# Meeting an aromatic strand surface with a nanobody: a MoaD family protein

The target is a MoaD family protein from Methanosarcinaceae; members of this family are small sulfur carriers, best known from molybdenum cofactor synthesis. The site poses a mixed chemical problem. Phenylalanines lie exposed on neighboring strands, and greasy surface of that kind rewards side chains that cover it. Around them, however, are lysine, arginine, glutamate and asparagine, and loops rich in glycine that offer mostly backbone. A binder has to cover the aromatic patch without leaving the charged and polar groups at its rim unanswered. Everything said here about binding, structures and outcomes alike, comes from computational prediction, not from measurement.

Target sequence: MANVKVKLFANLREIAQTSSLSLTGDSVKEVLLSLTEQYPALKELVFEAGTDAKLCGYINVFLNGNNIKHMEGLETVLSDDDELGIFPPVSGG

The binder is a nanobody, numbered sequentially along the chain rather than by an antibody scheme.

Starting binder sequence: QVQLQESGGGLVQAGGSLRLSCAASGSIDDNFLLGWYRQAPGKQRELVAVIHRDYINYADSVKGRFTISRDNAKNTVYLQMDSLRPEDTAVYYCNAIDLSDGFAEYWGQGTQVTVSS

Folding the sequences together gives this model.
């Protein structure tokens, strides 16, 4: 499993009481599941209600400068020392 | 390193308009996520608008009234604020995040916007 640094922005920092943490996972989905398990209040901001299989359509997740919506989305494969930046929806999320 | 300098704040009557500018002291390229935040007295700093390449988002409270834009030639990001309301009163901060490596984050000093009724 890859060790990944996750950086939180905007109100996500206040909900998690941190701006950065390290998580493990082989895919963006696995890392985001670990994140929302550790911080349940983030779950409905990150995933669509009632599922952990679909990212909220207005959240932005960047992997090393690239939005994952232009990659493989939640199935994007991660490597050690990858960095994810997570930005909440600004307009109604 | 990047330094950000806001301008354009001031006192305006409700219904009026202001345009905030944020000049960057260094090259910001299309790998930067640029944004405006605001903080009213006694409240948490909140995200108002962001822009990165073709992706633009706004807080629900300002959608339809505020417009974020950038001018790459002038190395400047703008917030056009129309139909201002007293609840828009806050210190507005420019923010830039280098998405290409490390998510390095830069803030301006803030500019006061006061909307009177």

In the starting model, binder residues L33 (CDR1), I97, L99 and F103 (all CDR3) cover target residues F9, F62 and F87. Binder E105 forms a salt bridge with target R13, and the backbone of binder G102 hydrogen-bonds to target K7. In CDR2, Y55 meets target N60 and N57 rests on target V90. Each step below changes the current template, which is replaced only when a variant is predicted to be better.

## CDR1, CDR2 and the outer part of CDR3

Step 1 combines L33P in CDR1 with S100A in CDR3. The double mutant is classed as affinity-reducing by the prediction, so the template stays unchanged. L33 lies against target F62 and F87, while S100 only grazes target N64 and G65. The variant has no reliably modelled pose, so its new contacts cannot be read. Proline probably covers the two phenylalanines less well than leucine, but the pair does not show which substitution does the damage.

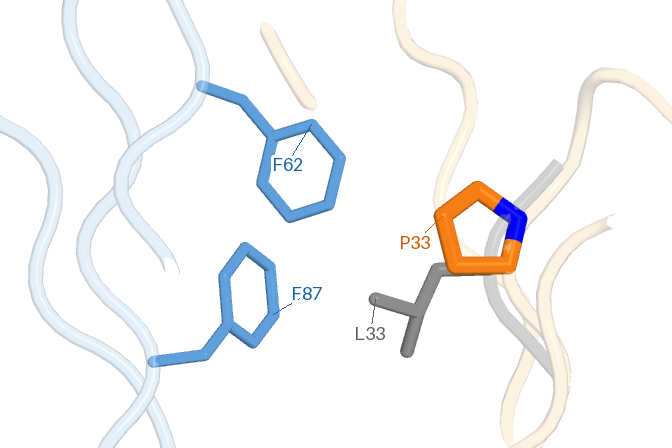
Close-up of L33P, laid onto the earlier design's pose, with the old side chain in gray, the new one in orange and target residues F62 and F87 in blue. Only one of the repeated predictions is pictured each time, with dashes for its possible hydrogen bonds; the text counts only contacts that most of the models share.

Step 2 tests D54E in CDR2. It seems that D54E, when placed in the template, is predicted to be inconsequential for binding, and it is not carried forward. Neither the aspartate nor the glutamate makes a steady contact with the target. The substitution keeps the negative charge and adds only a little length, which fits the absence of any clear effect.

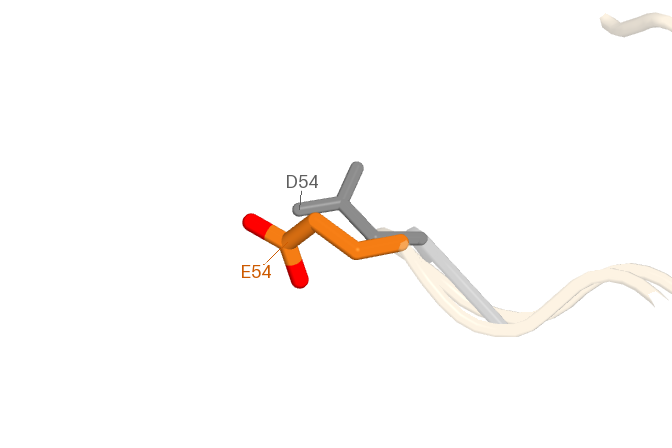
Close-up of D54E, with no target residue close enough to be drawn.

Step 3 pairs L99T with E105D, both in CDR3. Taken together, they appear to disfavor binding in the prediction, and the template is kept. L99 covers target F62 and F87 and shares a backbone-to-backbone hydrogen bond with target G65; E105 touches target F9 and pairs with target R13. No dependable pose emerges for the variant. Threonine offers less greasy surface than leucine, a likely handicap here, though the shortened acid may also contribute.

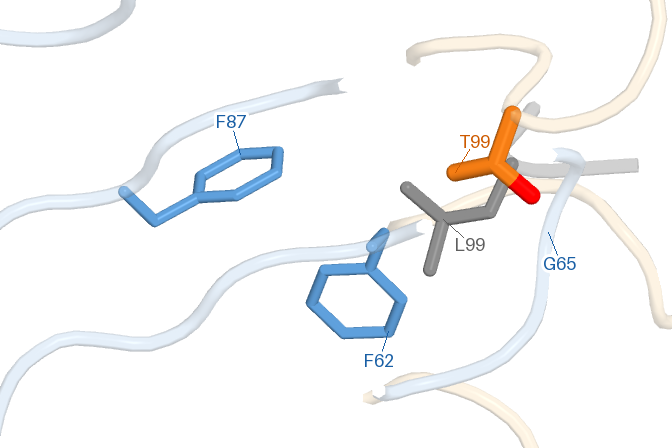
Close-up of L99T with target residues F62, G65 and F87.

Step 4 makes S100R in CDR3. In terms of binding the target, S100R presumably makes the binder superior to the template, by prediction, and R100 is carried forward. The contacts do not explain why: serine and arginine alike make only marginal contact with target N64 and G65. The longer, charged side chain has more reach across this loop, but the model shows no firm new bond to credit.

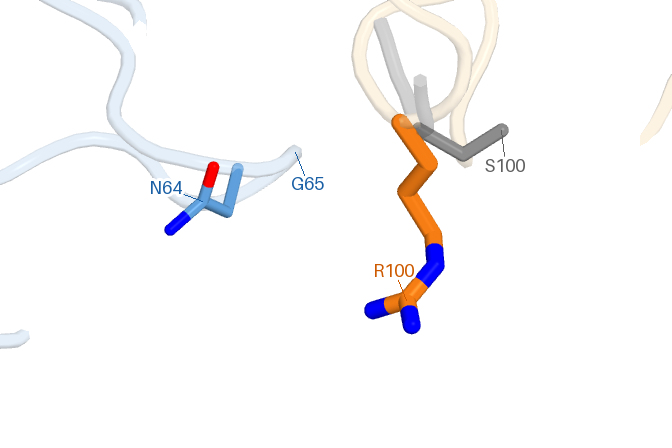
Close-up of S100R with target residues N64 and G65.

## The F103 contact and its neighbor G102

Step 5 introduces F103Y near the end of CDR3. The mutant is predicted to be strongly affinity-reducing, and F103 stays. This phenylalanine is the most heavily engaged side chain in the template, touching target K7, F9, F62, E83, L84 and G85. Tyrosine keeps the ring and adds a hydroxyl, yet the variant yields no pose worth trusting. A plausible inference is that this crowded contact has no good place for the extra polar group.

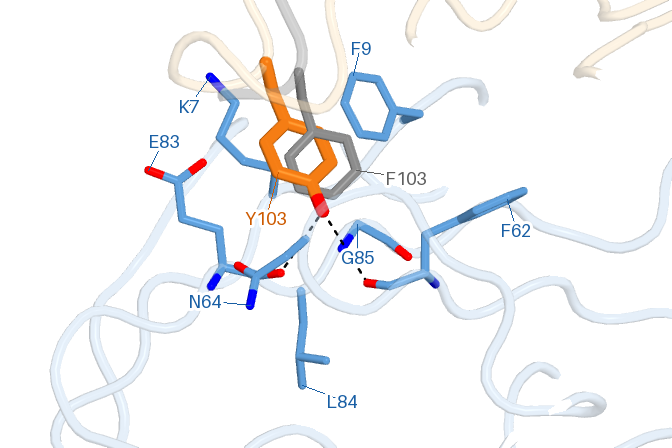
Close-up of F103Y with target residues K7, F9, F62, N64, E83, L84 and G85.

Step 6 puts threonine at the same position, F103T. It seems that this substitution, when placed in the template, is highly unfavorable to binding, again by prediction, and the template is retained. The same broad set of target contacts is at stake, and the model cannot place the variant with confidence. Threonine has no ring and far less nonpolar surface, so it probably cannot fill the space that phenylalanine occupies.

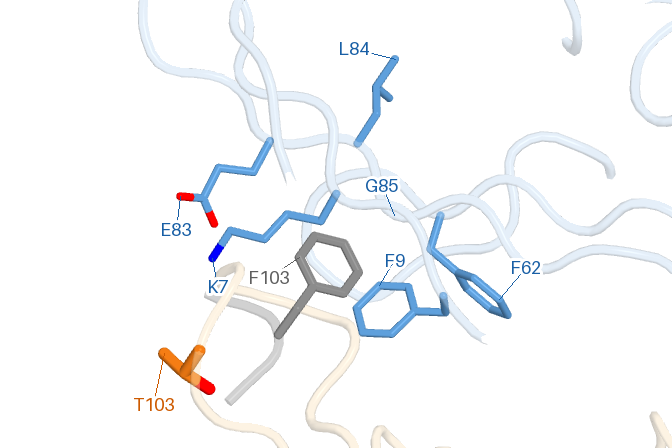
Close-up of F103T, laid onto the earlier design's pose, with target residues K7, F9, F62, E83, L84 and G85.

Step 7 joins A59G in CDR2 to G102E in CDR3. Taken together, the two appear to disfavor binding by a wide margin in the prediction, and neither is kept. A59 makes only slight contact with target V90 and S91, whereas the backbone of G102 hydrogen-bonds to target K7. The variant's own contacts are too uncertain to read. One likely problem is the new negative charge close to target E83, but a contribution from A59G cannot be excluded.

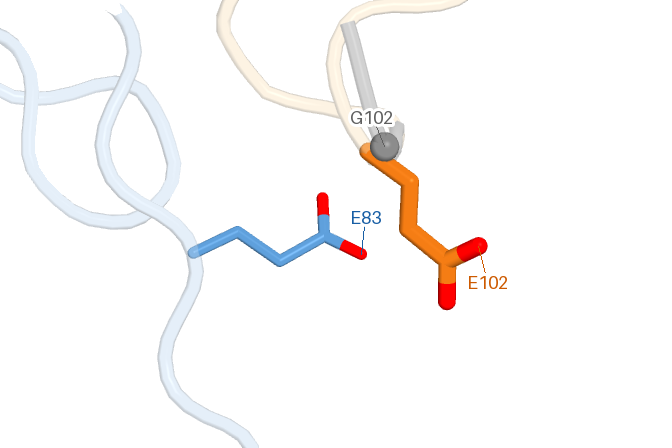
Close-up of G102E with target residue E83.

## The charged rim: E105 and CDR2

Step 8 combines Y55R in CDR2 with E105R in CDR3. In terms of binding the target, the pair presumably makes the binder far inferior to the template, as modelled, and the template stands. Y55 packs against target N60 and hydrogen-bonds to it; E105 forms the salt bridge with target R13. The variant's pose is unresolved. E105R would set arginine against arginine, a probable source of repulsion, but the share due to Y55R is unknown.

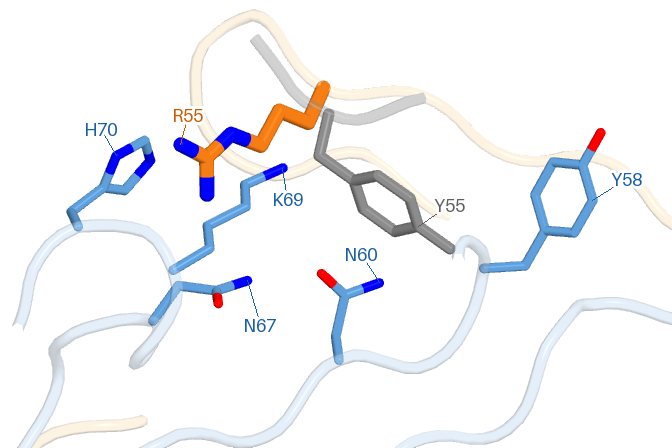
Close-up of Y55R, laid onto the earlier design's pose, with target residues Y58, N60, N67, K69 and H70.

Step 9 makes E105A alone. The mutant is predicted to be strongly affinity-reducing, and E105 is retained. Alanine has no charge with which to answer target R13, and no confident arrangement replaces the lost salt bridge. Because nothing else changes, this step ties the predicted loss to position 105 itself; the missing negative charge is the simplest explanation.

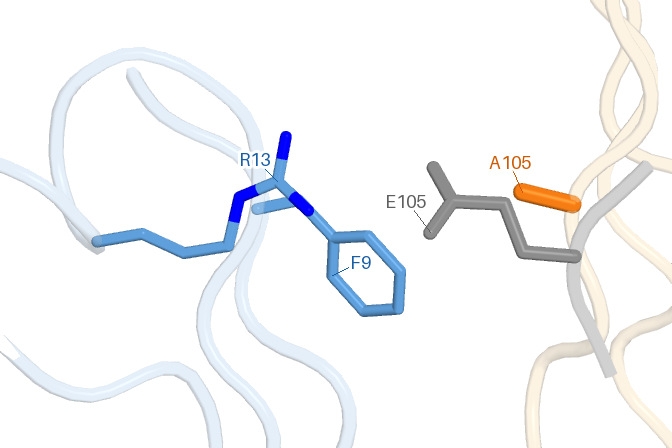
Close-up of E105A with target residues F9 and R13.

Step 10 makes two CDR2 substitutions, Y55E and N57Q. It seems that the pair, when placed in the template, is favorable to binding in the prediction, and both are carried forward. Y55 gives up its contacts with target N60. In its place, E55 forms a salt bridge with target K69 and both packs against and hydrogen-bonds to H70. Q57 still rests on target V90 and gains a hydrogen bond to N60. Opposite charges at E55 and K69 offer a sensible reason, but the two substitutions are not separated.

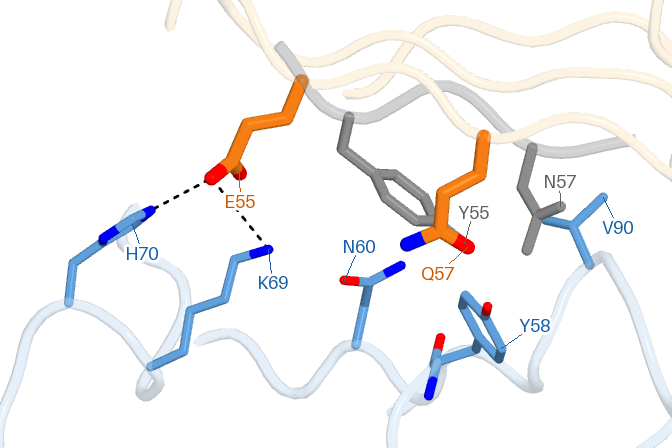
Close-up of Y55E and N57Q with target residues Y58, N60, K69, H70 and V90.

## CDR1 over the phenylalanines and the body of CDR3

Step 11 returns to CDR1 with L33Y. Taken on its own, L33Y appears to favor binding in the prediction, and Y33 joins the template. In the current model L33 touches only target F87; Y33 covers both F62 and F87 and hydrogen-bonds to N60. Elsewhere, Q57 gains a bond to the backbone of target V90, while E55 loses its bond to H70. Tyrosine probably suits this spot because it brings an aromatic ring and a polar group together.

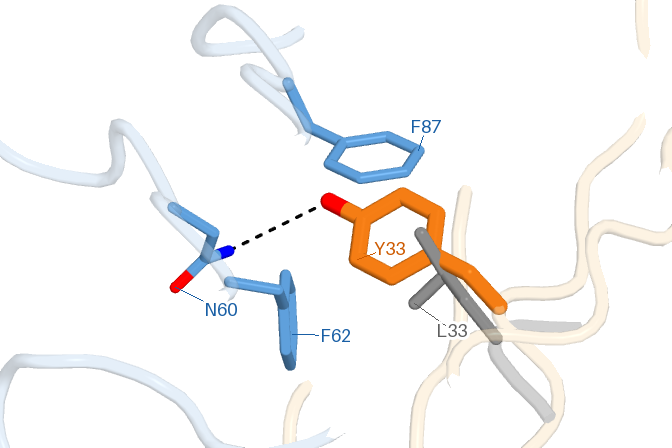
Close-up of L33Y with target residues N60, F62 and F87.

Step 12 combines I97V and G102S in CDR3. In terms of binding the target, the pair presumably makes the binder superior to the template, again by prediction, and both are carried forward. V97 keeps the contacts of I97 with target F9 and F87. S102 preserves the backbone hydrogen bond to target K7 and adds one to E83, a likely benefit of its small polar side chain. R100 now also bonds to the backbone of target N64. The separate contributions remain unknown.

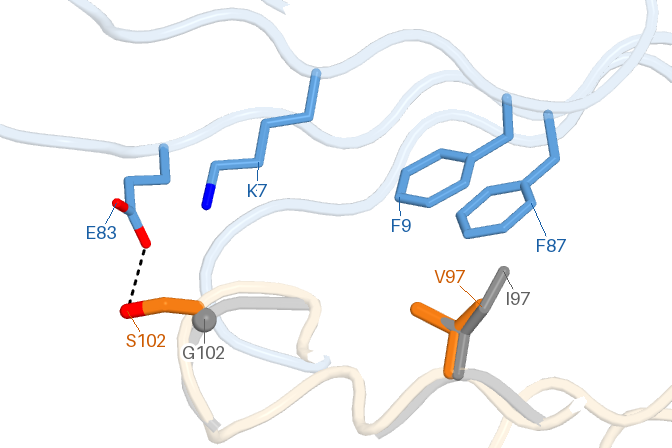
Close-up of I97V and G102S with target residues K7, F9, E83 and F87.

Step 13 pairs Y33Q in CDR1 with E55D in CDR2. The double mutant is predicted to be strongly affinity-reducing, and the template is unchanged. Q33 still touches target F62 but loses F87 and the hydrogen bond to N60. D55 holds the salt bridge to target K69 and gains contact with H70. The likelier weakness is therefore the lost aromatic ring at position 33, although this pair alone cannot prove it.

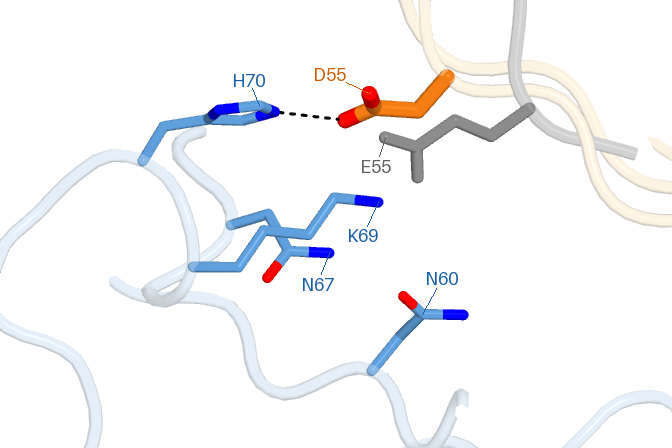
Close-up of E55D with target residues N60, N67, K69 and H70.

Step 14 tests R100Y. It seems that R100Y, when placed in the template, is inconsequential for binding in the prediction, so R100 stays. The arginine side chain bonds to the backbone of target N64 and packs on G65. Tyrosine exchanges this for a bond to the backbone of G65, plus packing and a hydrogen bond at N66. One set of loop contacts apparently makes up for the other.

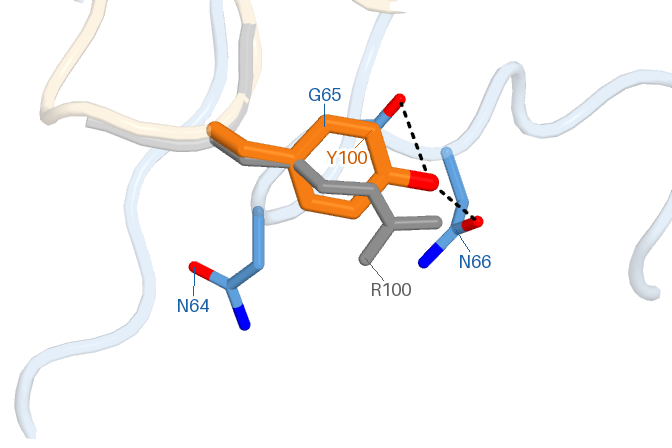
Close-up of R100Y with target residues N64, G65 and N66.

Step 15 makes L99M. Taken on its own, L99M appears to disfavor binding by a large margin, as modelled, and L99 stays. Methionine still covers target F62 and F87, but the backbone-to-backbone hydrogen bond with G65 disappears. Y33 also loses its bond to target N60, and Q57 its contacts with Y58. Methionine's longer, more flexible side chain may fit less neatly here, even though it is nonpolar.

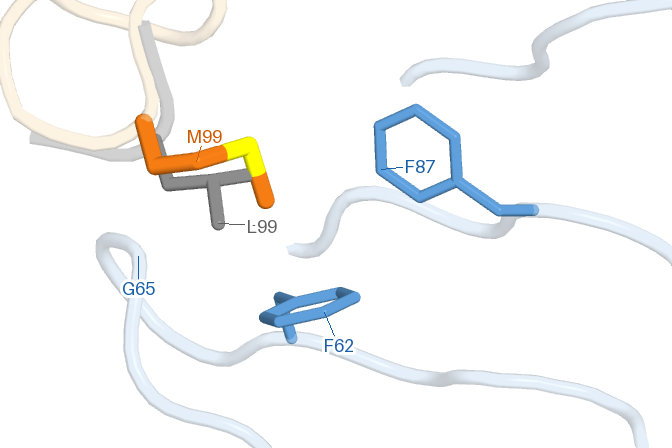
Close-up of L99M with target residues F62, G65 and F87.

Step 16 makes L99Q at the same position. In terms of binding the target, L99Q presumably leaves the binder far inferior to the template, by prediction, and leucine is kept. The variant has no pose firm enough to interpret. Glutamine would place a polar amide where leucine meets two phenylalanines, a probable mismatch.

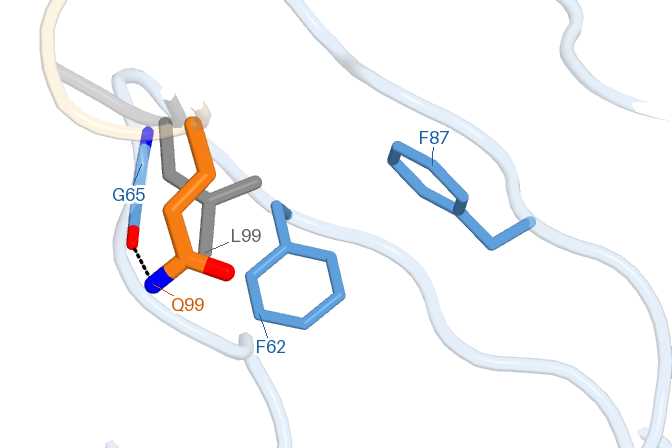
Close-up of L99Q with target residues F62, G65 and F87.

Step 17 makes V97W. The mutant is predicted to be strongly affinity-reducing, and V97 remains. Tryptophan keeps the contacts with target F9 and F87, yet R100 loses its hold on N64 and G65, and E105 no longer touches F9. The much larger side chain probably disturbs its neighbors.

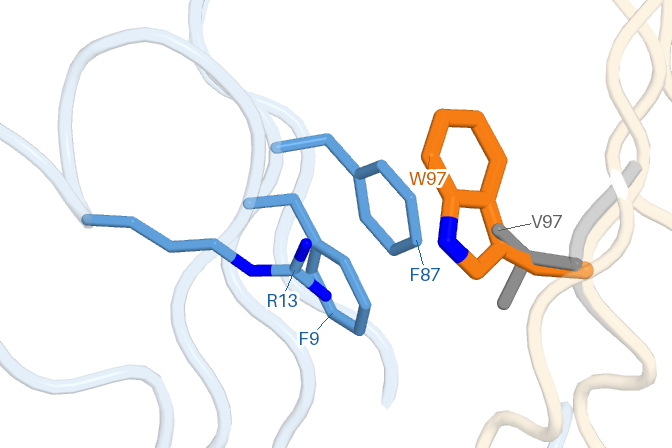
Close-up of V97W with target residues F9, R13 and F87.

Step 18 makes Y33Q alone. It seems that this substitution, when placed in the template, is highly unfavorable to binding in the prediction, and it is not adopted. Q33 touches target F87 but loses F62 and the hydrogen bond to N60. With E55 unchanged, the loss now belongs to position 33, where glutamine lacks tyrosine's aromatic surface.

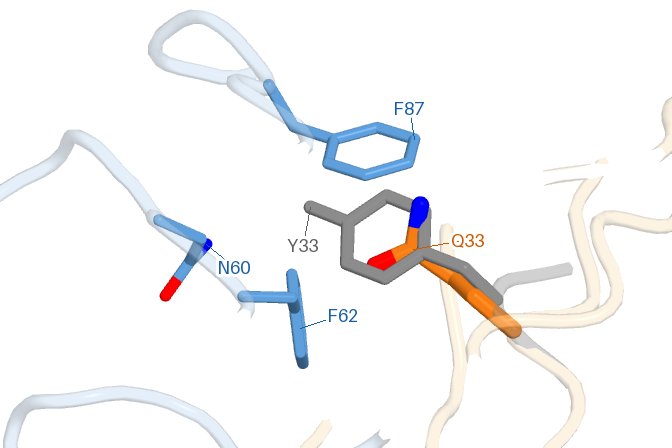
Close-up of Y33Q with target residues N60, F62 and F87.

## The assembled interface

The best design is the template from step 12, carrying L33Y, Y55E, N57Q, I97V, S100R and G102S. It is predicted to be far better than the starting binder, with a confidently modelled interface.

Final binder sequence: QVQLQESGGGLVQAGGSLRLSCAASGSIDDNFYLGWYRQAPGKQRELVAVIHRDEIQYADSVKGRFTISRDNAKNTVYLQMDSLRPEDTAVYYCNAVDLRDSFAEYWGQGTQVTVSS

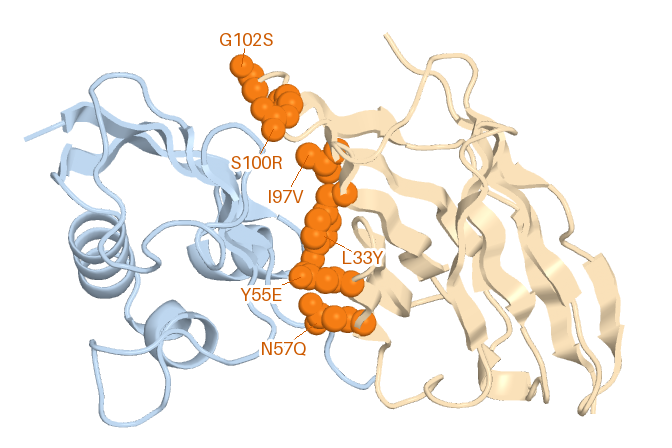
The whole final complex, with the target in pale blue, the binder in pale orange and the side chains that differ from the start as orange spheres.

## What this target wants from a binder

The predictions favor a nonpolar, well-shaped core over target F9, F62 and F87. Position 103 calls for phenylalanine: neither an added hydroxyl nor a small side chain is tolerated. Position 99 favors leucine, since even methionine is predicted to be much worse. Position 97 accepts valine but not bulky tryptophan. Position 33 favors tyrosine, which joins aromatic cover to a hydrogen bond with target N60; glutamine is a poor substitute.

Around that core, charge should be matched. Position 105 needs its negative charge opposite target R13, and glutamate is the safe choice, as aspartate was tried only alongside L99T. Glutamate at 55, facing target K69, and glutamine at 57 are favored as a pair. Serine at 102 looks suitable near K7 and E83, though it arrived with I97V; glutamate there is best avoided, with some doubt because A59G accompanied it. Position 100 is more forgiving, with arginine and tyrosine predicted to be about equal. Position 54, which makes no steady contact, offers little to gain from the change tried.